Nanobody substitutions against shikimate kinase

The target is shikimate kinase from Tersicoccus.

Target sequence: MRRHPPAPPAALLKPVVIIGPMAAGKSFLGMWMADLFGYTFIDADQVIVSRHGSIQEIFIEQGEERFRELERQTICDLLGEHRLPPHDVHANAAGADSGALILSVGGGAPMNPAVAHALAQTVVVYLQTDLDTVLPRISGSFTRPMLRPDPRRRWSELYEQRRPTFERLADITLDVPGRPIHDIAIELNNRLLHWEENA

Starting nanobody, numbered sequentially along the chain: QVQLQESGGGLVQAGGSLRLSCAASGSTSGLLAMGWYRQAPGKQRELVAHSFNDGYIYYADSVKGRFTISRDNAKNTVYLQMNSLKPEDTAVYYCNAKAMGRNYRVESYWGQGTQVTVSS

Co-folded model of the target and the binder:
């Protein structure tokens, strides 16, 4: 049994990249954009895992610097392999499956200058959140190596360090706290449908 | 390809409990999320709960506080504990997985569904 037939998907001029801190809901948002509106969704961390194995094992065995190089390579390949969305969105609305891409990237990825440069050719969506919202998601067995030894403190430190970059790169900022992610997906789609008028 | 096998449905009186399970098999290395949708007669399918690899969990407002999703990562299995069941929870419950498919695209995979019937 397949997903429900959605409304015709929006066609975009550029790929969309979702950025923000770990556990903000980037992949969940991407998944719902695909299910509700027909976007193509790719999760860059899953592609890294597919190509190179567990992110945790890469950190332990090869170190963070190696992981960041694999991350850069993967993101740049994905953005280079994806052709730009069809330019003529109105002439082809019935076939709007053609190449509208949403890519989620890891929380540290935009810190790499090559990744940040590649994002200039995309629509950057920043999921803004806070510790209280993400805390249930970063506790216990789901803790990533970047958050050891104190996930609460470390998550907050990384976010404060990275926030200026997220804010500088963002074309669209979406507030997560207190909002169901489904409602955030609807808002995003509405803003993307009118992106041409705002650019 | 991801294959999904649900179990645990059945008939229960209002106020009762059921536990659904769903095991994923096949190409599970790209598995991103597992969860549950439901569809009542004459209604659209709705997302009930999803559990993501990064620890993100979603619940529909209609089930918060009554339903709990959990995972056994070693078995690629997700569970839905359904407490305080109401007649409006009557539906076919479908396991859903989000997994990376060909060309790295994240796709949905579905189980066959299991009937949950809550009687007054």
């Amino acid at each position: 049994m397949r997903r429900h037939p959605p409304a015709p998907p929006a066609a975009l001029l550029k790929p969309v990249v979702i950025i923000g801190p770990m556990a903000a809901g980037k992949s969940f948002l991407g998944m719902w954009m695909a299910d509700l509106f027909g976007y193509t969704f790719i999760d860059a961390d899953q592609v890294i895992v597919s190509r190179h194995g567990s992110i945790q094992e890469i950190f332990i065995e090869q170190g963070e610097e190696r992981f960041r190089e694999l991350e850069r390579q993967t993101i740049c390949d994905l953005l280079g392999e994806h052709r730009l969305p069809p330019h003529d969105v109105h002439a082809n609305a019935a076939g709007a499956d053609s190449g509208a891409l949403i890519l989620s990237v890891g929380g540290g990825a935009p810190m790499n200058p090559a990744v940040a440069h590649a994002l200039a050719q995309t629509v950057v969506v920043y999921l803004q959140t806070d510790l209280d919202t993400v805390l249930p998601r970063i506790s216990g067995s789901f803790t990533r190596p970047m958050l050891r030894p104190d996930p609460r403190r470390r998550w907050s430190e990384l976010y404060e360090q990275r926030r200026p970059t997220f804010e500088r790169l963002a074309d669209i900022t979406l507030d997560v706290p207190g909002r169901p992610i489904h409602d955030i997906a609807i808002e995003l789609n509405n803003r993307l449908l009118h992106w041409e008028e705002n650019a | 390809q991801v294959q999904l096998q649900e179990s645990g449905g059945g008939l229960v009186q209002a106020g009762g409990s059921l536990r659904l399970s769903c095991a994923a098999s096949g190409s599970t290395s790209g598995l991103l999320a597992m969860g549950w949708y439901r569809q009542a007669p004459g209604k659209q399918r709705e997302l009930v709960a999803h559990s993501f690899n990064d620890g993100y969990i979603y619940y529909a407002d209609s089930v918060k506080g009554r339903f709990t999703i959990s995972r056994d990562n070693a078995k690629n299995t997700v569970y839905l504990q359904m407490n305080s069941l109401k007649p409006e929870d009557t539906a076919v419950y479908y396991c859903n997985a989000k997994a990376m498919g060909r060309n790295y695209r994240v796709e949905s995979y579905w189980g066959q569904g299991t009937q949950v019937t809550v009687s007054s």

Every structure here, and every gain, loss or unchanged result, is computed rather than measured.

Problem 1. What does Leu32Phe, in the binder's CDR1 loop, do?

Solution. Predicted affinity decreases, so the starting design remains the current lead. Phe32 keeps leucine's contact with target Gln46 and adds Met31, but the binder shifts, losing contacts with target Trp32 and Thr40 and the salt bridge from its Lys98 to target Asp35. Accommodating the ring may cost more than it gains.

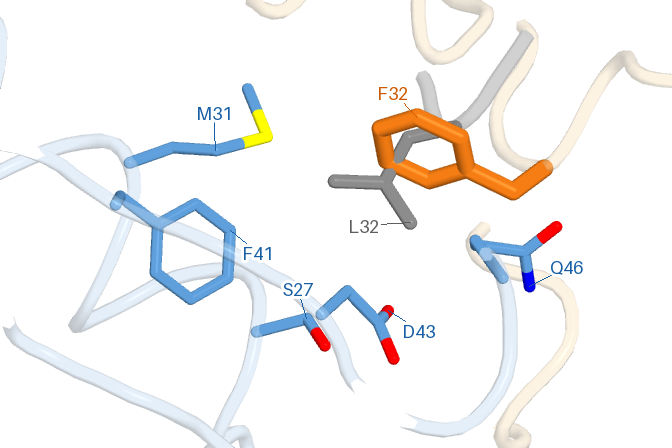
Leu32Phe near target Met31 and Gln46, with the old side chain gray, the new one orange and target residues blue. Throughout, dashed lines are the polar contacts of just the one model drawn; a bond that most other predictions lack is treated as absent in the text.

Problem 2. How does Phe52Ile/Ile57Thr, in CDR2, fare?

Solution. The pair is expected to enhance affinity and is carried forward. Ile52 retains target Phe28 and Met31 while giving up Ser27, and binder Ala33 now reaches that methionine. Neither residue at binder position 57 makes a lasting contact. A smaller hydrophobic group at 52 may fit better, but neither substitution is tested alone.

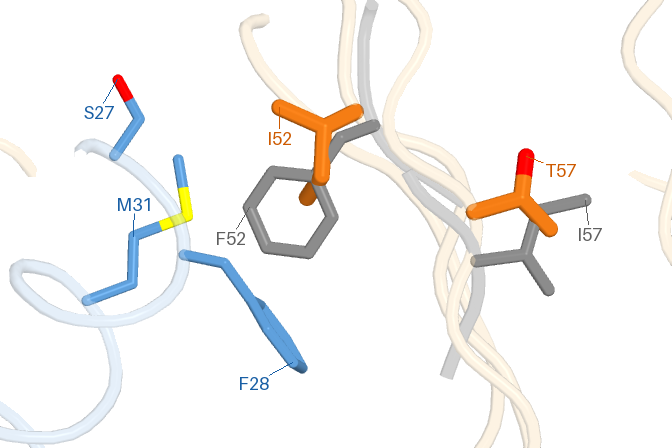
Phe52Ile/Ile57Thr with target Ser27, Phe28 and Met31.

Problem 3. What does Leu32Phe do in this background?

Solution. Predicted affinity is about the same, and the substitution is left out. Both side chains lie against target Met31 and Gln46. New contacts elsewhere with target Trp32 and Ser50 may offset the packing lost by binder Ala33 and Tyr56.

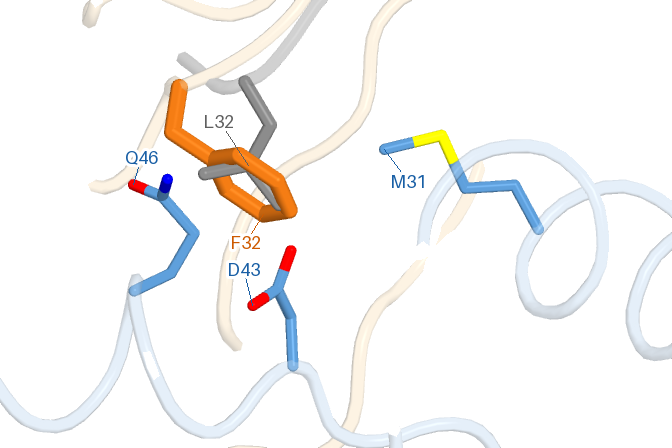
Leu32Phe with target Met31, Asp43 and Gln46.

Problem 4. What follows from Gly55Gln/Tyr58Phe/Val106Asp, spanning CDR2 and CDR3?

Solution. By the model, this variant is far less likely to bind, and it is discarded. It cannot be placed reliably, so its contacts are unknown. In the current lead, Gly55 grazes target Arg137 and Phe142, Tyr58 meets target Phe28 and Ile181, and Val106 rests on target Phe41, their backbones hydrogen-bonded. Burying a charge at 106 could be costly, though the other substitutions may contribute.

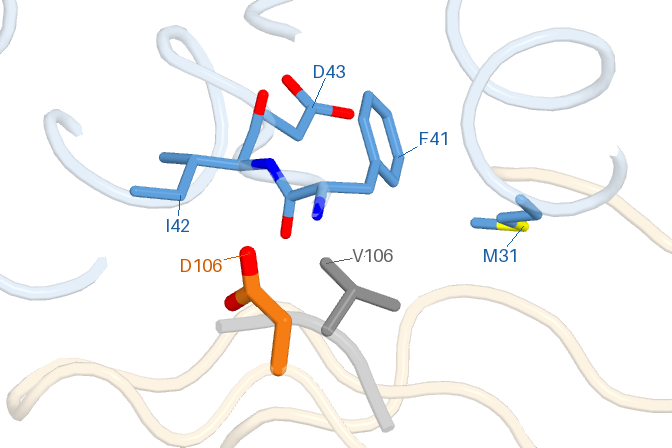
Val106Asp, laid onto the earlier design's pose, with target Met31, Phe41, Ile42 and Asp43.

Problem 5. How does Tyr58Ser/Ser108His, in the same two loops, compare?

Solution. Predicted affinity decreases sharply, and the current lead stands. No trustworthy pose emerges. Serine lacks the ring that covers target Phe28 and Ile181, while histidine may disrupt the hydrogen bond from binder Ser108 to target Asp35. Either or both could be responsible.

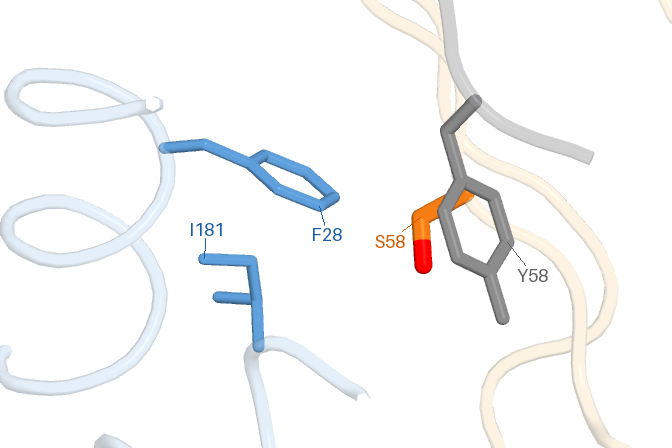
Tyr58Ser with target Phe28 and Ile181.

Problem 6. What is the effect of Tyr58Val alone?

Solution. Expected affinity hardly changes, and tyrosine stays. Val58 holds target Phe28 but not Ile181. Binder Ala33 leaves target Met31, while binder Arg105 gains a salt bridge to target Asp97. A ring at 58 thus seems dispensable here when a hydrophobic group replaces it.

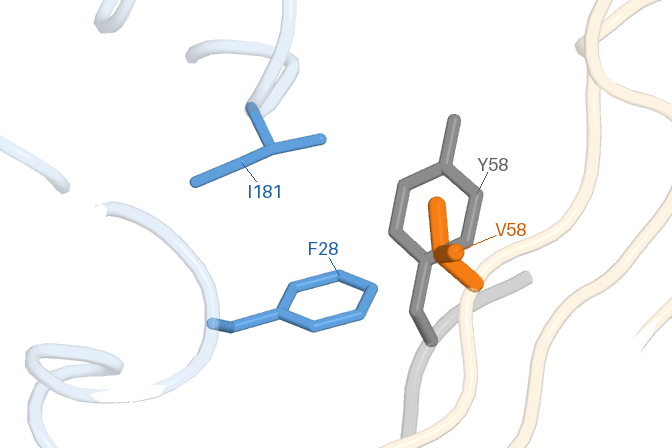
Tyr58Val with target Phe28 and Ile181.

Problem 7. What happens with Tyr56Gln/Lys98Arg/Val106Phe, across CDR2 and CDR3?

Solution. The combination is expected to reduce affinity greatly and is dropped. Gln56 preserves tyrosine's hydrogen bond to target Arg137 but loses Phe28, while binder Arg98 keeps lysine's contacts with target Met31 and Asp35. Binder Phe106 spreads over target Phe41, Asp43 and Gln46 but loses the backbone bond to Phe41. The bond from binder Ser108 to target Asp35 also disappears. Bulk at 106 may pry the backbones apart, although this round does not isolate it.

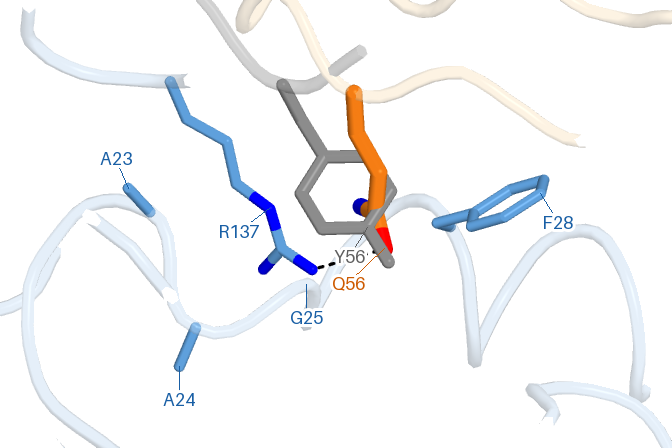
Tyr56Gln with target Gly25, Phe28 and Arg137.

Problem 8. How does Tyr56Ile, in CDR2, fare?

Solution. Predicted affinity increases, making this the current lead. Ile56 still touches target Phe28 and Arg137, without tyrosine's hydrogen bond to the arginine. Binder Leu32 trades target Met31 for Asp43, and binder Ser108 lets go of target Asp35. A compact hydrophobic group may fit more comfortably, but the contacts alone do not explain the gain.

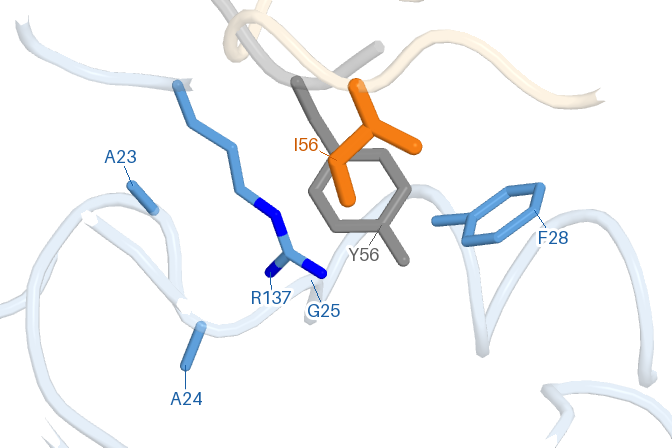
Tyr56Ile with target Ala23, Phe28 and Arg137.

Problem 9. What does the neighbouring substitution Gly55Leu do?

Solution. It is expected to reduce affinity steeply, so glycine stays. Glycine only brushes target Arg137, and leucine adds merely a faint touch on target Ile138. The binder moves, losing contacts with target Asp43 and Ile181, though its Ser108 regains the hydrogen bond. In this pose, the loop may need glycine's small size or flexibility.

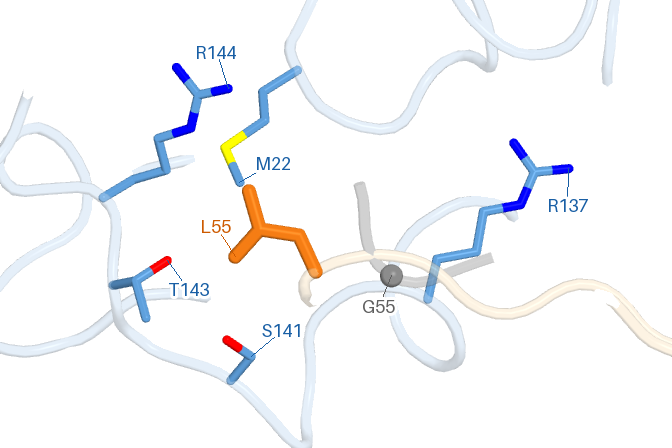
Gly55Leu with target Arg137, Ser141 and Arg144.

Problem 10. With Ile56 in the binder, what does Leu32Phe do?

Solution. The model makes binding less likely, and leucine is retained. Phe32 keeps target Gln46 and exchanges Asp43 for Met31. As the pose changes, binder Tyr37 and His50 gain target Trp32 and Phe28, respectively, while binder Tyr58 and Ile56 lose them. The exchange appears unfavorable in this setting.

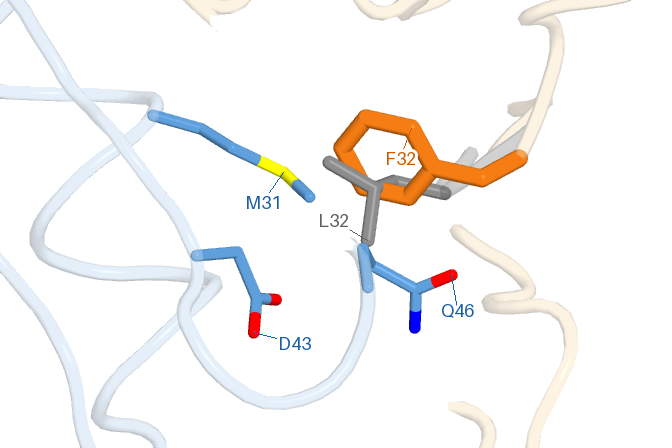
Leu32Phe beside target Met31, Asp43 and Gln46.

Problem 11. What comes of Gly30Lys, in CDR1?

Solution. Predicted affinity stays roughly level, and lysine is not adopted. Glycine skims target Gln46 and lysine skims target Ser50, suggesting a peripheral position. The binder repositions, with gains and losses around target Phe28, Met31 and Trp32 that may cancel.

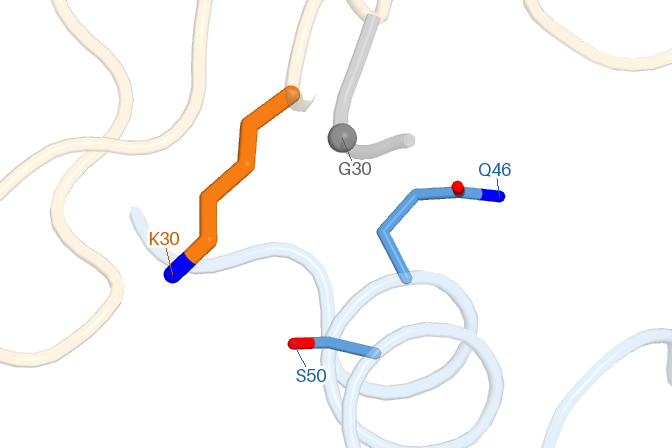
Gly30Lys with target Gln46 and Ser50.

Problem 12. How does Ile56Leu, in CDR2, compare?

Solution. Modelled affinity decreases, so isoleucine remains. Leu56 leaves target Phe28 and Arg137 for Ala23, Ile138 and Arg144. In the shifted pose, binder Asp54 gains a salt bridge to target Arg144, but binder Tyr58 loses target Trp32 and Ile181. Because the two side chains are isomers, their branching probably matters.

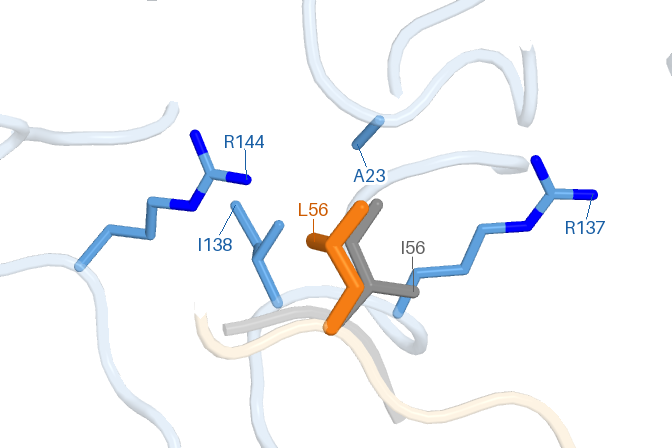
Ile56Leu, with the old binder laid onto the new pose, near target Ala23, Arg137, Ile138 and Arg144.

Problem 13. What happens with Leu32Phe/Ile52Glu/Lys98Tyr, one substitution in each CDR?

Solution. Together they are expected to enhance affinity, and all three enter the current lead. Phe32 swaps target Asp43 for Met31 and keeps Gln46. Binder Glu52 only grazes target Ser27, Phe28 and Met31, where isoleucine sits against the latter two. Binder Tyr98 keeps target Met31 and replaces the salt bridge to Asp35 with packing and a hydrogen bond.

The binder resettles, bringing its framework residues Tyr37 and Leu47 onto target Trp32 and Phe28, while its Ile56 and Tyr58 shed some contacts. Since Leu32Phe alone has brought no gain, the benefit probably depends on one or both partners.

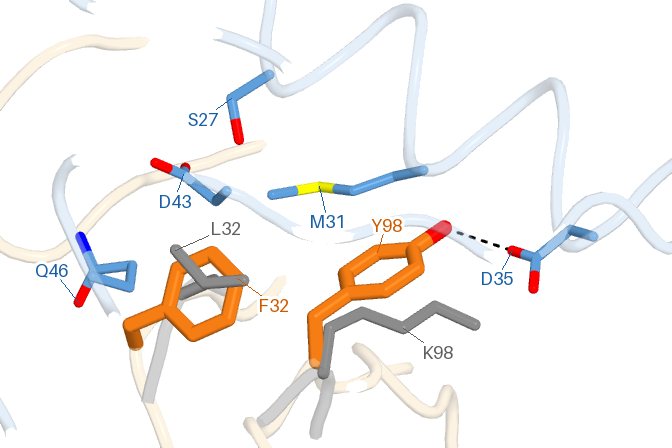
Leu32Phe/Lys98Tyr with target Met31, Asp35 and Gln46.

Problem 14. What follows from Ile56Phe/Thr57Ile/Tyr98Phe, in CDR2 and CDR3?

Solution. Little change in affinity is predicted, and none is kept. Phe56 extends from target Ala23 to Gly25, Phe28 and Arg137. Binder Ile57 preserves threonine's bond to target Arg137, which uses only backbone atoms. Binder Phe98 still contacts target Met31 and Asp35 but lacks the hydrogen-bonding hydroxyl. Added packing may balance that loss.

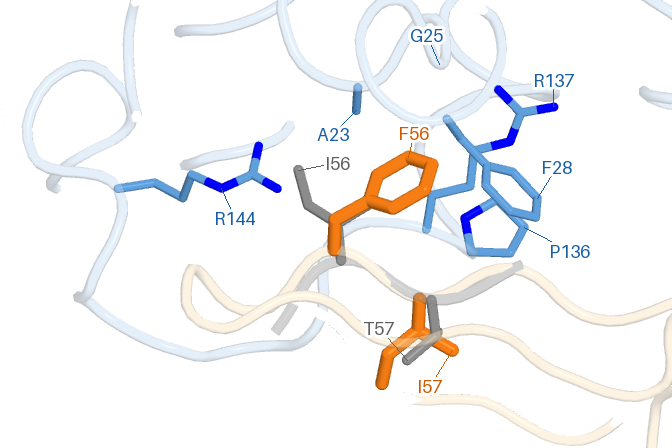
Ile56Phe/Thr57Ile with target Ala23, Gly25, Phe28 and Arg137.

Problem 15. What does Asp54Leu, in CDR2, do?

Solution. By the model, binding is about equally likely, so aspartate stays. Aspartate lightly touches target Phe142 and Arg144, whereas leucine leans on Arg144 and makes a backbone hydrogen bond to target Thr143. Contacts with this loop may be too exposed to add much.

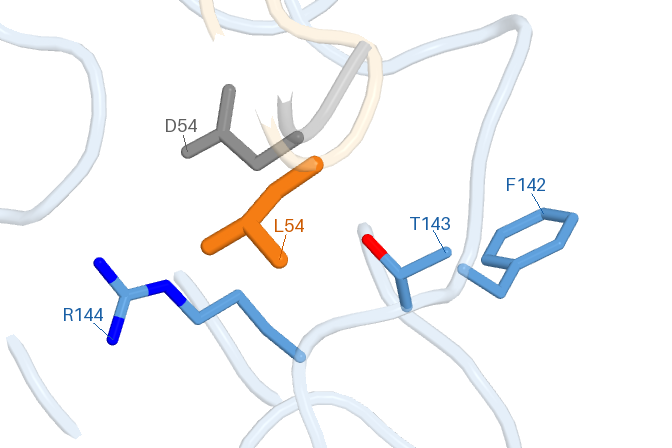
Asp54Leu with target Phe142, Thr143 and Arg144.

Problem 16. How does Asn53Tyr/Asp54Glu/Tyr58Arg, all in CDR2, fare?

Solution. Predicted affinity is essentially unchanged, and the current lead stands. Position 53 has no stable contact either way, while Glu54 forms a salt bridge with target Arg144. Binder Arg58 keeps target Phe28 and Arg137, loses Gly25, and puts its positive charge near that of Arg137. Attraction and repulsion may offset each other.

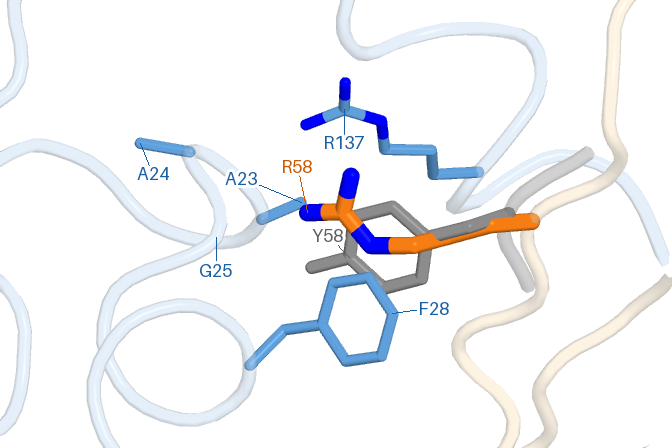
Tyr58Arg with target Gly25, Phe28 and Arg137.

Problem 17. What does Gly55Leu do in the current lead?

Solution. Expected affinity holds about steady, and leucine is not carried forward. Where glycine skims target Arg137, Ser141 and Phe142, leucine settles against Phe142 and Arg144. Binder Glu52 and Asn53 also gain hydrogen bonds. The contrast with round 9 suggests that the newer pose leaves room for a side chain here.

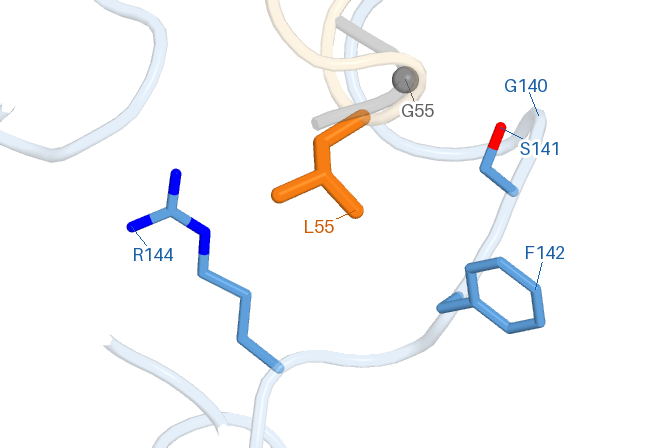
Gly55Leu with target Ser141, Phe142 and Arg144.

The best design overall comes from round 13 and carries Leu32Phe/Phe52Glu/Tyr56Ile/Ile57Thr/Lys98Tyr relative to the start. Its predicted affinity is far higher than the starting nanobody's, and its interface is modelled with confidence.

Final sequence: QVQLQESGGGLVQAGGSLRLSCAASGSTSGLFAMGWYRQAPGKQRELVAHSENDGITYYADSVKGRFTISRDNAKNTVYLQMNSLKPEDTAVYYCNAYAMGRNYRVESYWGQGTQVTVSS

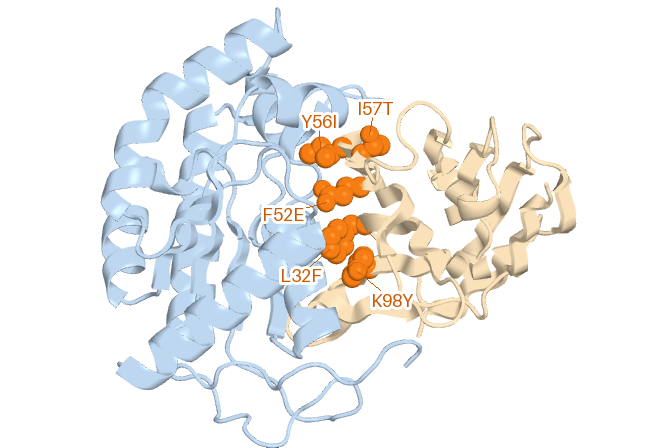
The final complex, with the target pale blue, the binder pale orange and side chains that differ from the start as orange spheres.

The predictions favor a binder that covers the target helix bearing Phe28, Met31, Trp32 and Asp35 with aromatic and hydrophobic side chains. Binder Phe32, Tyr37, Leu47, His50, Tyr58 and Tyr98 provide that cover. Hydrogen bonds supplement it, from binder Tyr37 to target Trp32 and from binder Tyr98 and Ser108 to target Asp35. In the binder, Phe32 is favored only in the company of Glu52 and Tyr98.

In CDR3, the favored designs keep a compact hydrophobic Val106, its backbone paired with target Phe41. Binder Met100 and Tyr104 cover target Val47, and the tyrosine hydrogen-bonds to target Arg51, though neither position is varied. In CDR2, isoleucine is preferred to tyrosine or leucine at 56, with phenylalanine tolerated in a later combination. Position 57 contributes through its backbone, and 58 appears to need enough side chain to reach target Phe28.

The predictions argue against the combinations that put aspartate or phenylalanine at binder position 106, or serine at 58 with histidine at 108. They also favor leaving glycine at 55, where leucine is neutral in one background and very costly in another, and they show no clear reward for extra contacts with the target loop around Arg144.